Tuning a minibinder against a TetR-like domain from Bradyrhizobium

The target is a TetR-like C-terminal domain-containing protein from an unclassified Bradyrhizobium, and the sequence here may be just one domain of it. The site is a mostly helical, largely hydrophobic surface bordered by charged residues.

Target: MSDPKAATFGRAIQIRVVALIKEILAATPGREAEDAERLSLLLWAATHGVISLQINKPTLRWPRATALVEELMRAMIRPGAAAS

Starting binder, 80 residues: LTEAERRGREATARALRAIPLLFVRAALVFKTEDPREEGRAIVREAEEHVARLDLSTAAGRDARFIFESIAQPVRDNVLN

Co-folded model of the target and the binder:
């Protein structure tokens, strides 16, 4: 990381995303003990992967970036369905 | 859960779902056919999400920080 300000900015966002995930997990039966920091890192990595593929492999036929992220969010964050 | 706790959880979940989507759109804004139109849409949607937040809660303030962190670079670099 050659820009300390950019690194500090990303961490400030990450900390707050972790806090939001913690609230969701605490309110979701069966997920209270899950690791919010790990989920945040996975979400971040997957989101950056989607962006990187769109930028660095533009000639490949990717699904819409937002559609991929929506599927990712559904799999990782939305509670409920797995419990039933 | 009280009704207030249910509303808070739903608001947090809504914000959390929107954040990665807006971030991706902002990151790819110059790949669109009309970056200024897309940038305006990104900012408008971020502002709409912020307007629905309960800023008396830590979760609401955290979400606002994130939405503003997405929107401000778009204002500065796309809509300038």
């Amino acid at each position: 990381m050659s820009d300390p300000k950019a690194a500090t900015f990303g961490r400030a966002i990450q900390i707050r995303v972790v806090a939001l995930i913690k609230e969701i997990l605490a309110a979701t039966p069966g997920r209270e003990a899950e690791d919010a920091e790990r989920l945040s890192l996975l979400l971040w990595a997957a989101t950056h992967g989607v962006i990187s593929l769109q930028i660095n492999k533009p000639t490949l036929r990717w699904p819409r970036a937002t559609a991929l992220v929506e599927e990712l969010m559904r799999a990782m964050i939305r509670p409920g369905a797995a419990a039933s | 859960l009280t009704e207030a706790e249910r509303r808070g959880r739903e608001a947090t979940a809504r914000a959390l779902r929107a954040i990665p989507l807006l971030f991706v759109r902002a990151a790819l804004v110059f790949k669109t056919e009309d970056p200024r139109e897309e940038g305006r849409a990104i900012v408008r949607e971020a502002e709409e999400h912020v307007a629905r937040l309960d800023l008396s809660t830590a979760a609401g303030r955290d979400a606002r920080f994130i939405f503003e962190s997405i929107a401000q670079p778009v204002r500065d670099n796309v809509l300038n």

Every structure and outcome below is computed; nothing has been measured.

At the start, the binder's helix 1 runs across the site, with L16, P20, L21, F23, V24 and L28 supplying nonpolar contacts. Its helix 3 brings D62, F65, I66 and S69 against the target stretch from F9 to V17. Each trial changes the binder and is compared with the baseline, the best design so far.

Trial 1 is A27→Y/A59→D/D62→L, and it ranks far lower. The variant cannot be placed reliably, so only the old contacts offer clues. Binder D62 forms a salt bridge with target R16, which leucine cannot do. Tyrosine adds bulk where alanine meets target I51, and D59 puts an acid near target E23. Any of these could be responsible.

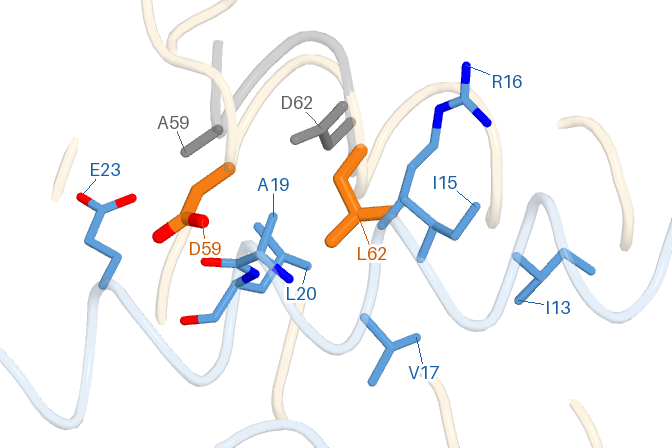
D62→L and A59→D laid onto the earlier pose near target R16, L20 and E23, with old side chains gray, new ones orange and target residues blue. Only one of the repeated predictions is pictured each time, with dashes for its possible hydrogen bonds; only those that persist from model to model count as bonds in the text.

Trial 2, R17→V/K31→R/S69→R, makes predicted binding much weaker, with no dependable model of the complex. In the baseline, binder R17 only grazes target M73, K31 lies against target I55, and S69 sits by target F9 and I13. A long, charged arginine may fit badly in that last, greasy spot, but the changes are not separated.

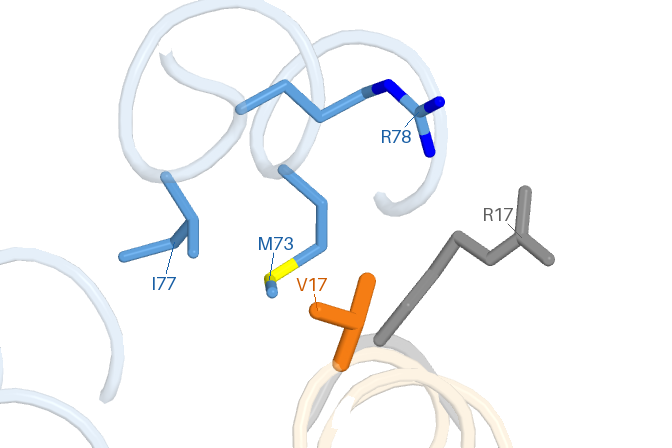
R17→V laid onto the earlier pose, with target M73, I77 and R78.

Trial 3 is I70→F, and the ranking holds about level. The isoleucine on helix 3 has no consistent target contact, while the longer phenylalanine reaches target I13. That added contact is not enough by itself, and the baseline stays.

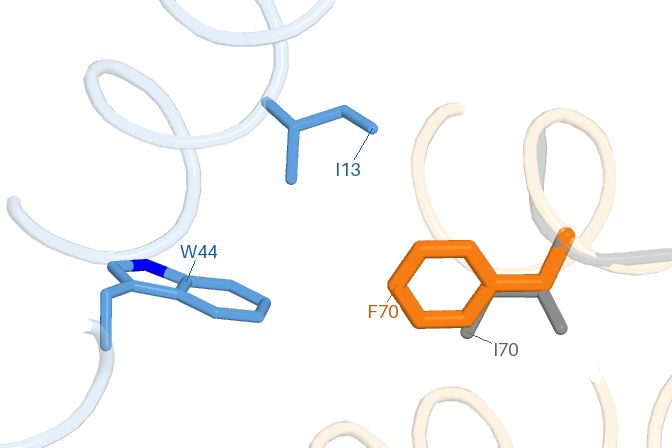
I70→F with target I13 and W44.

With T12→S/L16→A/I66→M in trial 4, predicted binding is far weaker and the binder's position becomes uncertain. Binder T12 touches target L20 and I24 and hydrogen-bonds to E23, binder L16 meets target I21 and I77, and binder I66 covers target I13, R16 and V17. Two changes remove nonpolar bulk and the third swaps a branched side chain for a flexible one, so looser packing is a plausible cause.

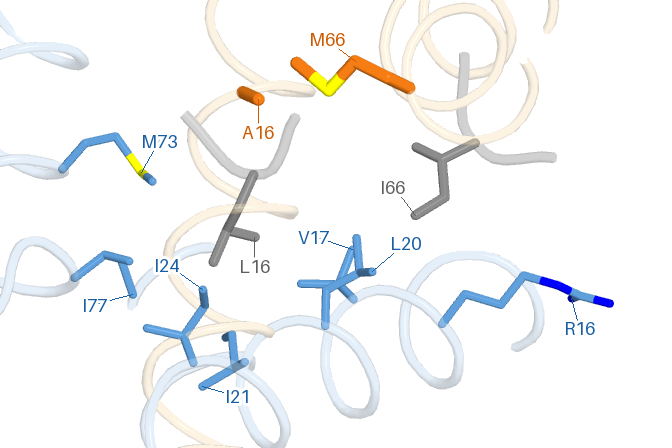
L16→A and I66→M laid onto the earlier pose, with target R16, V17, L20, I21 and I77.

Trial 5, P20→W/A27→N/I70→F, ranks higher. Proline at binder position 20 touches target L43 and M73. Tryptophan keeps both, extends to target V17, W44, T47 and V69, and hydrogen-bonds to T47. Binder N27 touches target I51 as alanine did, and F70 again reaches target I13. Elsewhere, binder A13 picks up target I24, L16 picks up target M73, and R17 forms a salt bridge with target E70, while V24 loses target I51.

My inference is that the ring fills a hydrophobic pocket that proline leaves partly empty. Removing a mid-helix proline also restores a backbone hydrogen bond donor. Still, the gain belongs to the combination, and all three changes enter the baseline.

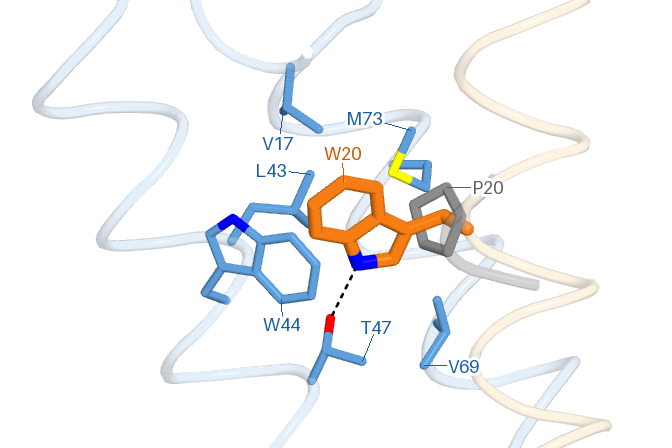
P20→W with target V17, L43, W44, T47, V69 and M73.

In trial 6, A41→R leaves predicted binding essentially unchanged. This position is on the binder's helix 2, and neither residue keeps contact with the target. Binder T12 stops packing against target E23, at no evident cost. The change is not kept.

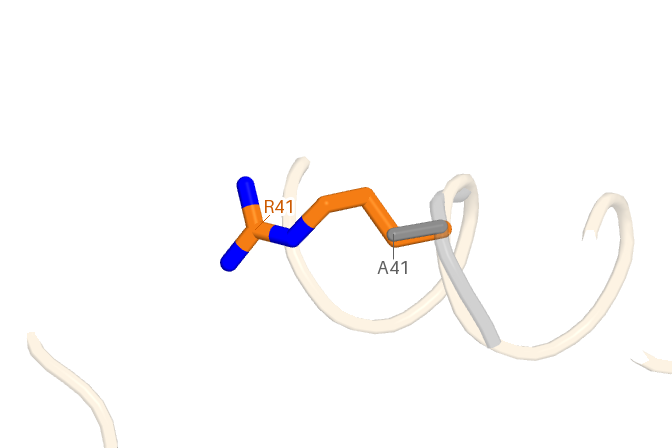
A41→R, with no target residue close enough to draw.

Trial 7 brings R9→I/V74→E/N77→R and ranks much lower, leaving no trustworthy binding arrangement. Binder R9 rests on target A27 and hydrogen-bonds to its backbone, which an isoleucine side chain cannot do. Binder V74 has no steady target contact and N77 only brushes target M1, although new charges there could disturb the binder itself. The lost hydrogen bond is one suspect.

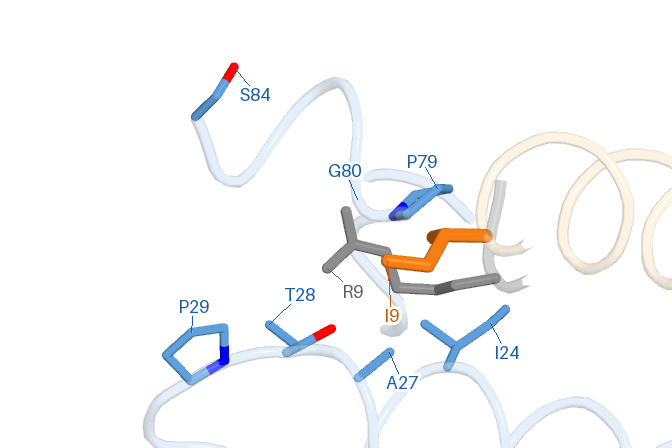
R9→I near target I24, A27, T28 and P29.

R6→S, in trial 8, makes no real difference to the ranking. The binder's arginine just skims S84 at the end of the target chain, and serine has no lasting contact. There seems to be little here to lose, and the baseline stands.

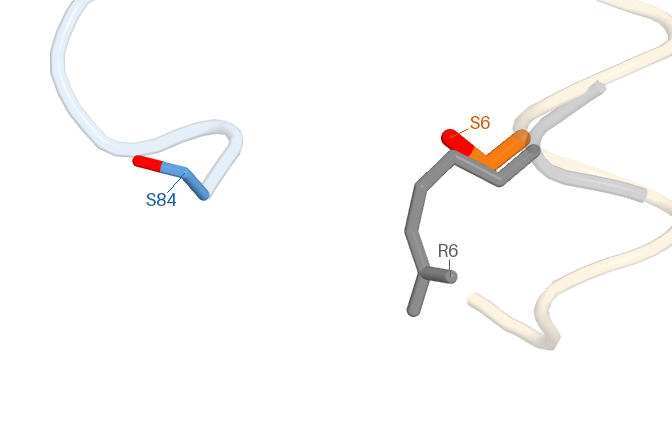
R6→S with target S84.

Trial 9 is L28→M, with about the same predicted binding. Leucine lies against target Q54 and I55, whereas methionine meets target A65. Binder R9 gains target I24 and V24 recovers target I51, while T12 again loses its packing with target E23. This looks like an even trade between similarly sized hydrophobic residues, and leucine stays.

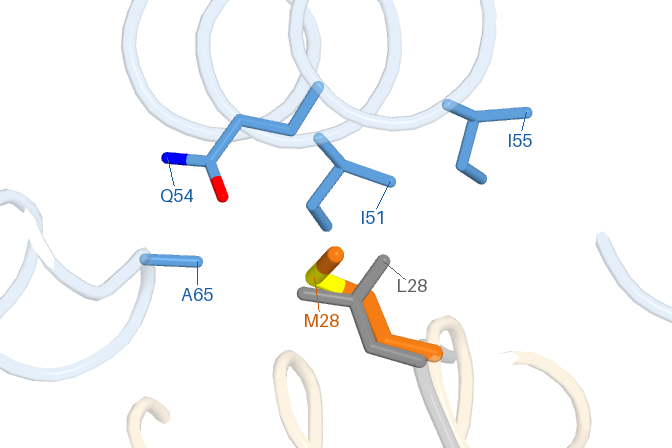
L28→M with target I51, Q54, I55 and A65.

In trial 10, W20→F makes predicted binding stronger. Phenylalanine keeps target V17, L43, T47 and M73 but gives up W44, V69 and the hydrogen bond to T47. Meanwhile binder V24 regains target I51.

Since this is a single change, the credit goes to position 20. The pocket probably suits a medium-sized ring, with tryptophan a little too large for the helix to seat well. The recovered V24 contact is unlikely to be the whole explanation, since it also returns in trial 9 without a gain. F20 joins the baseline.

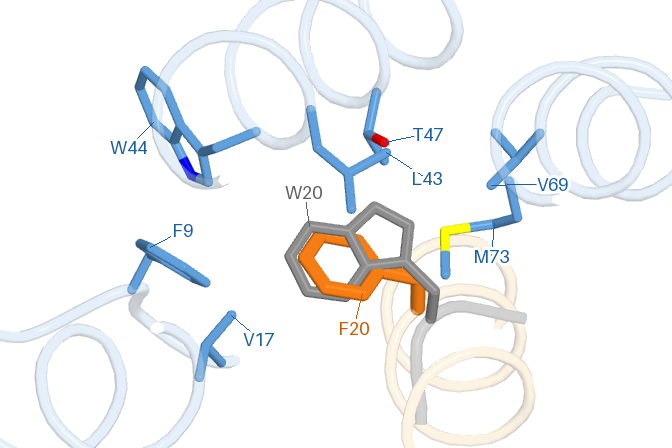
W20→F with target V17, L43, W44, T47, V69 and M73.

Trial 11, R75→K, ranks level with the baseline. Both side chains are positive, and neither holds a target contact from this spot on helix 3. Binder S69 picks up target F9 without apparent benefit, and the change is dropped.

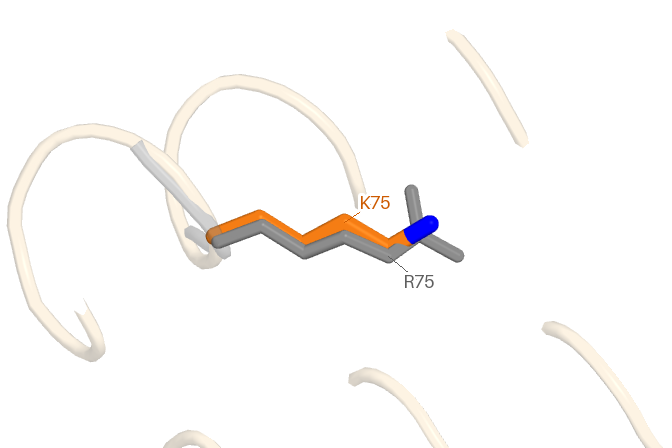
R75→K, with no target residue near enough to show.

Trial 12 is A59→E, and predicted binding is much weaker. The binder's alanine lightly touches target L20 and E23, and glutamate forms no steady contact. Other contacts disappear too: binder L16 loses target I24 and I77, and binder I66 loses target V17.

A likely reading is that a longer, negative side chain is unwelcome beside target E23 and shifts the binder off its nearby hydrophobic contacts. That would also fit the aspartate in trial 1, though that change had company. Even a position that hardly touches the target can restrict what goes there.

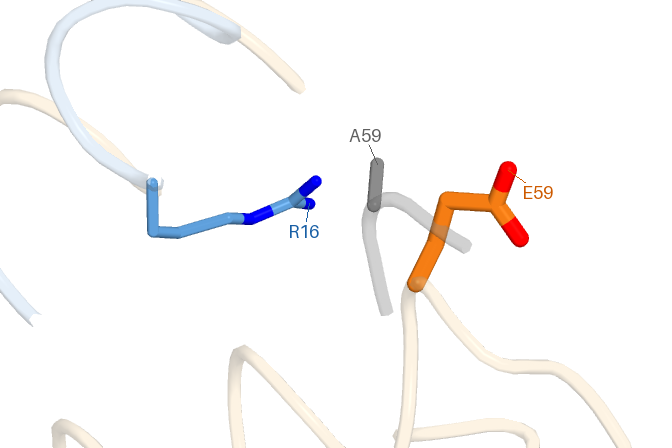
A59→E with the old binder laid onto the new pose, showing target R16.

For R9→V/L16→M/D62→E in trial 13, the ranking is far lower, and no convincing complex emerges. Valine removes binder R9's hydrogen bond to the backbone of target A27. Methionine replaces a leucine now nestled among target L20, I21, I24, M73 and I77. Glutamate keeps the charge that pairs with target R16 but lengthens its reach. Each alters an established contact, so the blame cannot be assigned.

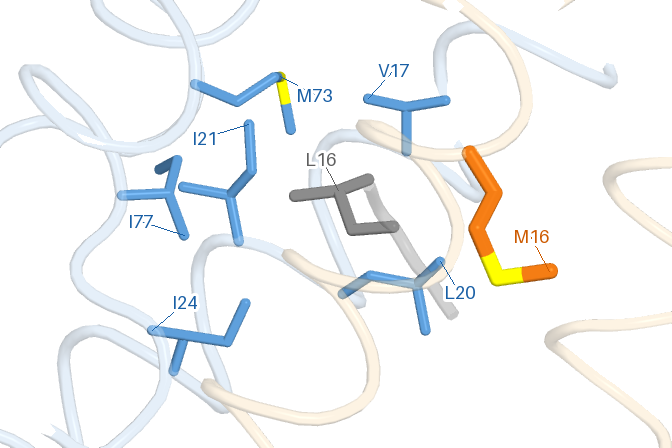
L16→M laid onto the earlier pose, with target L20, I21, I24, M73 and I77.

Trial 14, F23→W/N27→Q/A59→S, leaves predicted binding about where it was. Binder W23 keeps target T47 and I51 and trades A7 for W44, and Q27 touches target I51 as asparagine does. Binder S59 hydrogen-bonds to target E23, consistent with a small, neutral residue fitting where glutamate does not. Offsetting effects are possible, and none of these changes is kept.

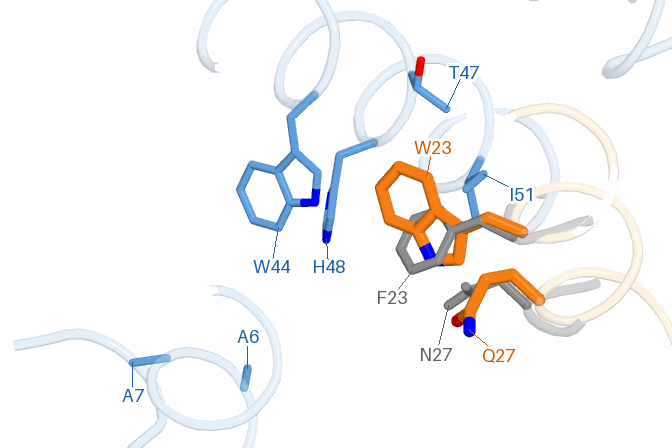
F23→W and N27→Q with target A7, W44, T47 and I51.

With L1→M in trial 15, the ranking is effectively the same. The binder's first residue makes only glancing contact with target A27 as leucine, and no consistent contact as methionine. This terminus appears to matter little, and the baseline is unchanged.

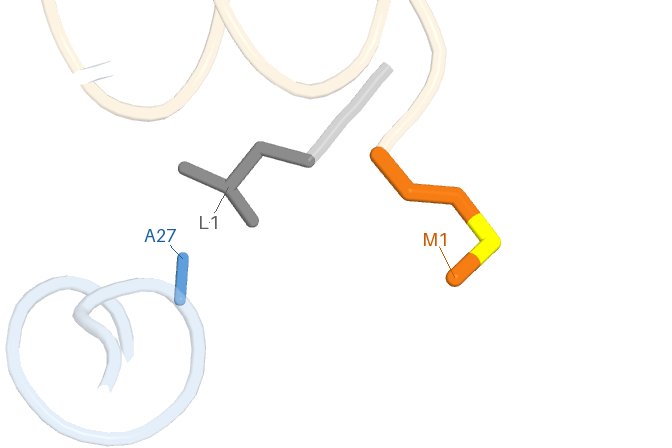
L1→M with target A27.

Trial 16, I19→Y/V29→I/F30→W, ranks neither higher nor lower to any real degree. Binder I19 only brushes target L20, while tyrosine reaches target I13 and V17. Binder positions 29 and 30 have no steady target contact before or after, and L16 swaps target I24 for V17. The contacts don't explain why the added ring brings no gain, and these changes are left out.

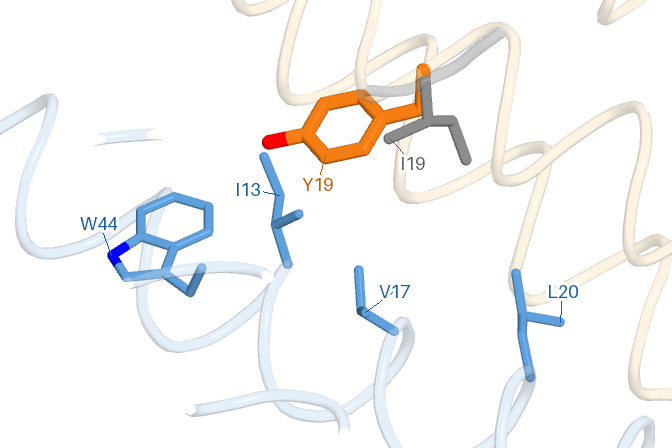
I19→Y with target I13, V17, L20 and W44.

The best design overall is the one from trial 10, carrying P20→F/A27→N/I70→F relative to the start. It ranks far higher than the starting binder, and its interface is predicted with confidence. In that model, binder F70 rests against target A7.

Final binder: LTEAERRGREATARALRAIFLLFVRANLVFKTEDPREEGRAIVREAEEHVARLDLSTAAGRDARFIFESFAQPVRDNVLN

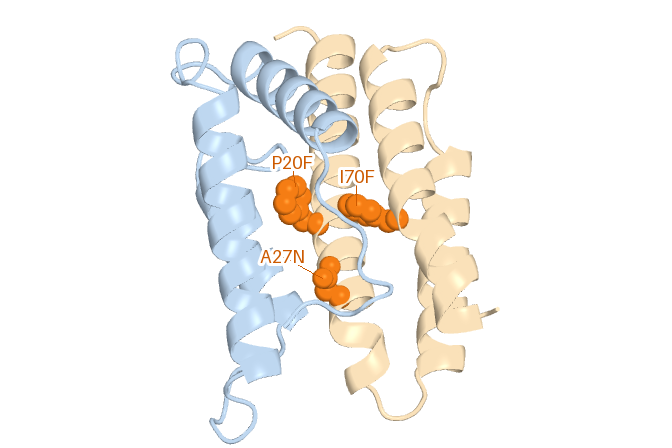
The whole final complex, with the target pale blue, the binder pale orange and side chains that differ from the start as orange spheres.

For this target, the predictions favor a hydrophobic face on binder helix 1, centered on an aromatic at position 20 that sits among target V17, L43, T47 and M73. Phenylalanine is preferred to tryptophan there. Around it, the modelled interface uses aliphatic L16 against target L20, I21, I24 and I77, L21 and V24 by target V69, and an aromatic at 23 against target T47 and I51. Binder position 28 appears to accept leucine or methionine. On helix 3, nonpolar F65 and I66 cover the target's A12 to V17 stretch, with small S69 beside them.

The predictions also favor keeping binder R9 for its hydrogen bond to the backbone of target A27, and D62 for its salt bridge with target R16. The case for these two, like that for T12, L16, I66 and S69, rests on variants with several changes at once. The clearest thing to avoid is glutamate at binder position 59, near target E23, where a small, neutral residue is the safer choice. Changes at binder positions 1, 6, 41 and 75 make little predicted difference, and extra contacts alone do not assure stronger predicted binding.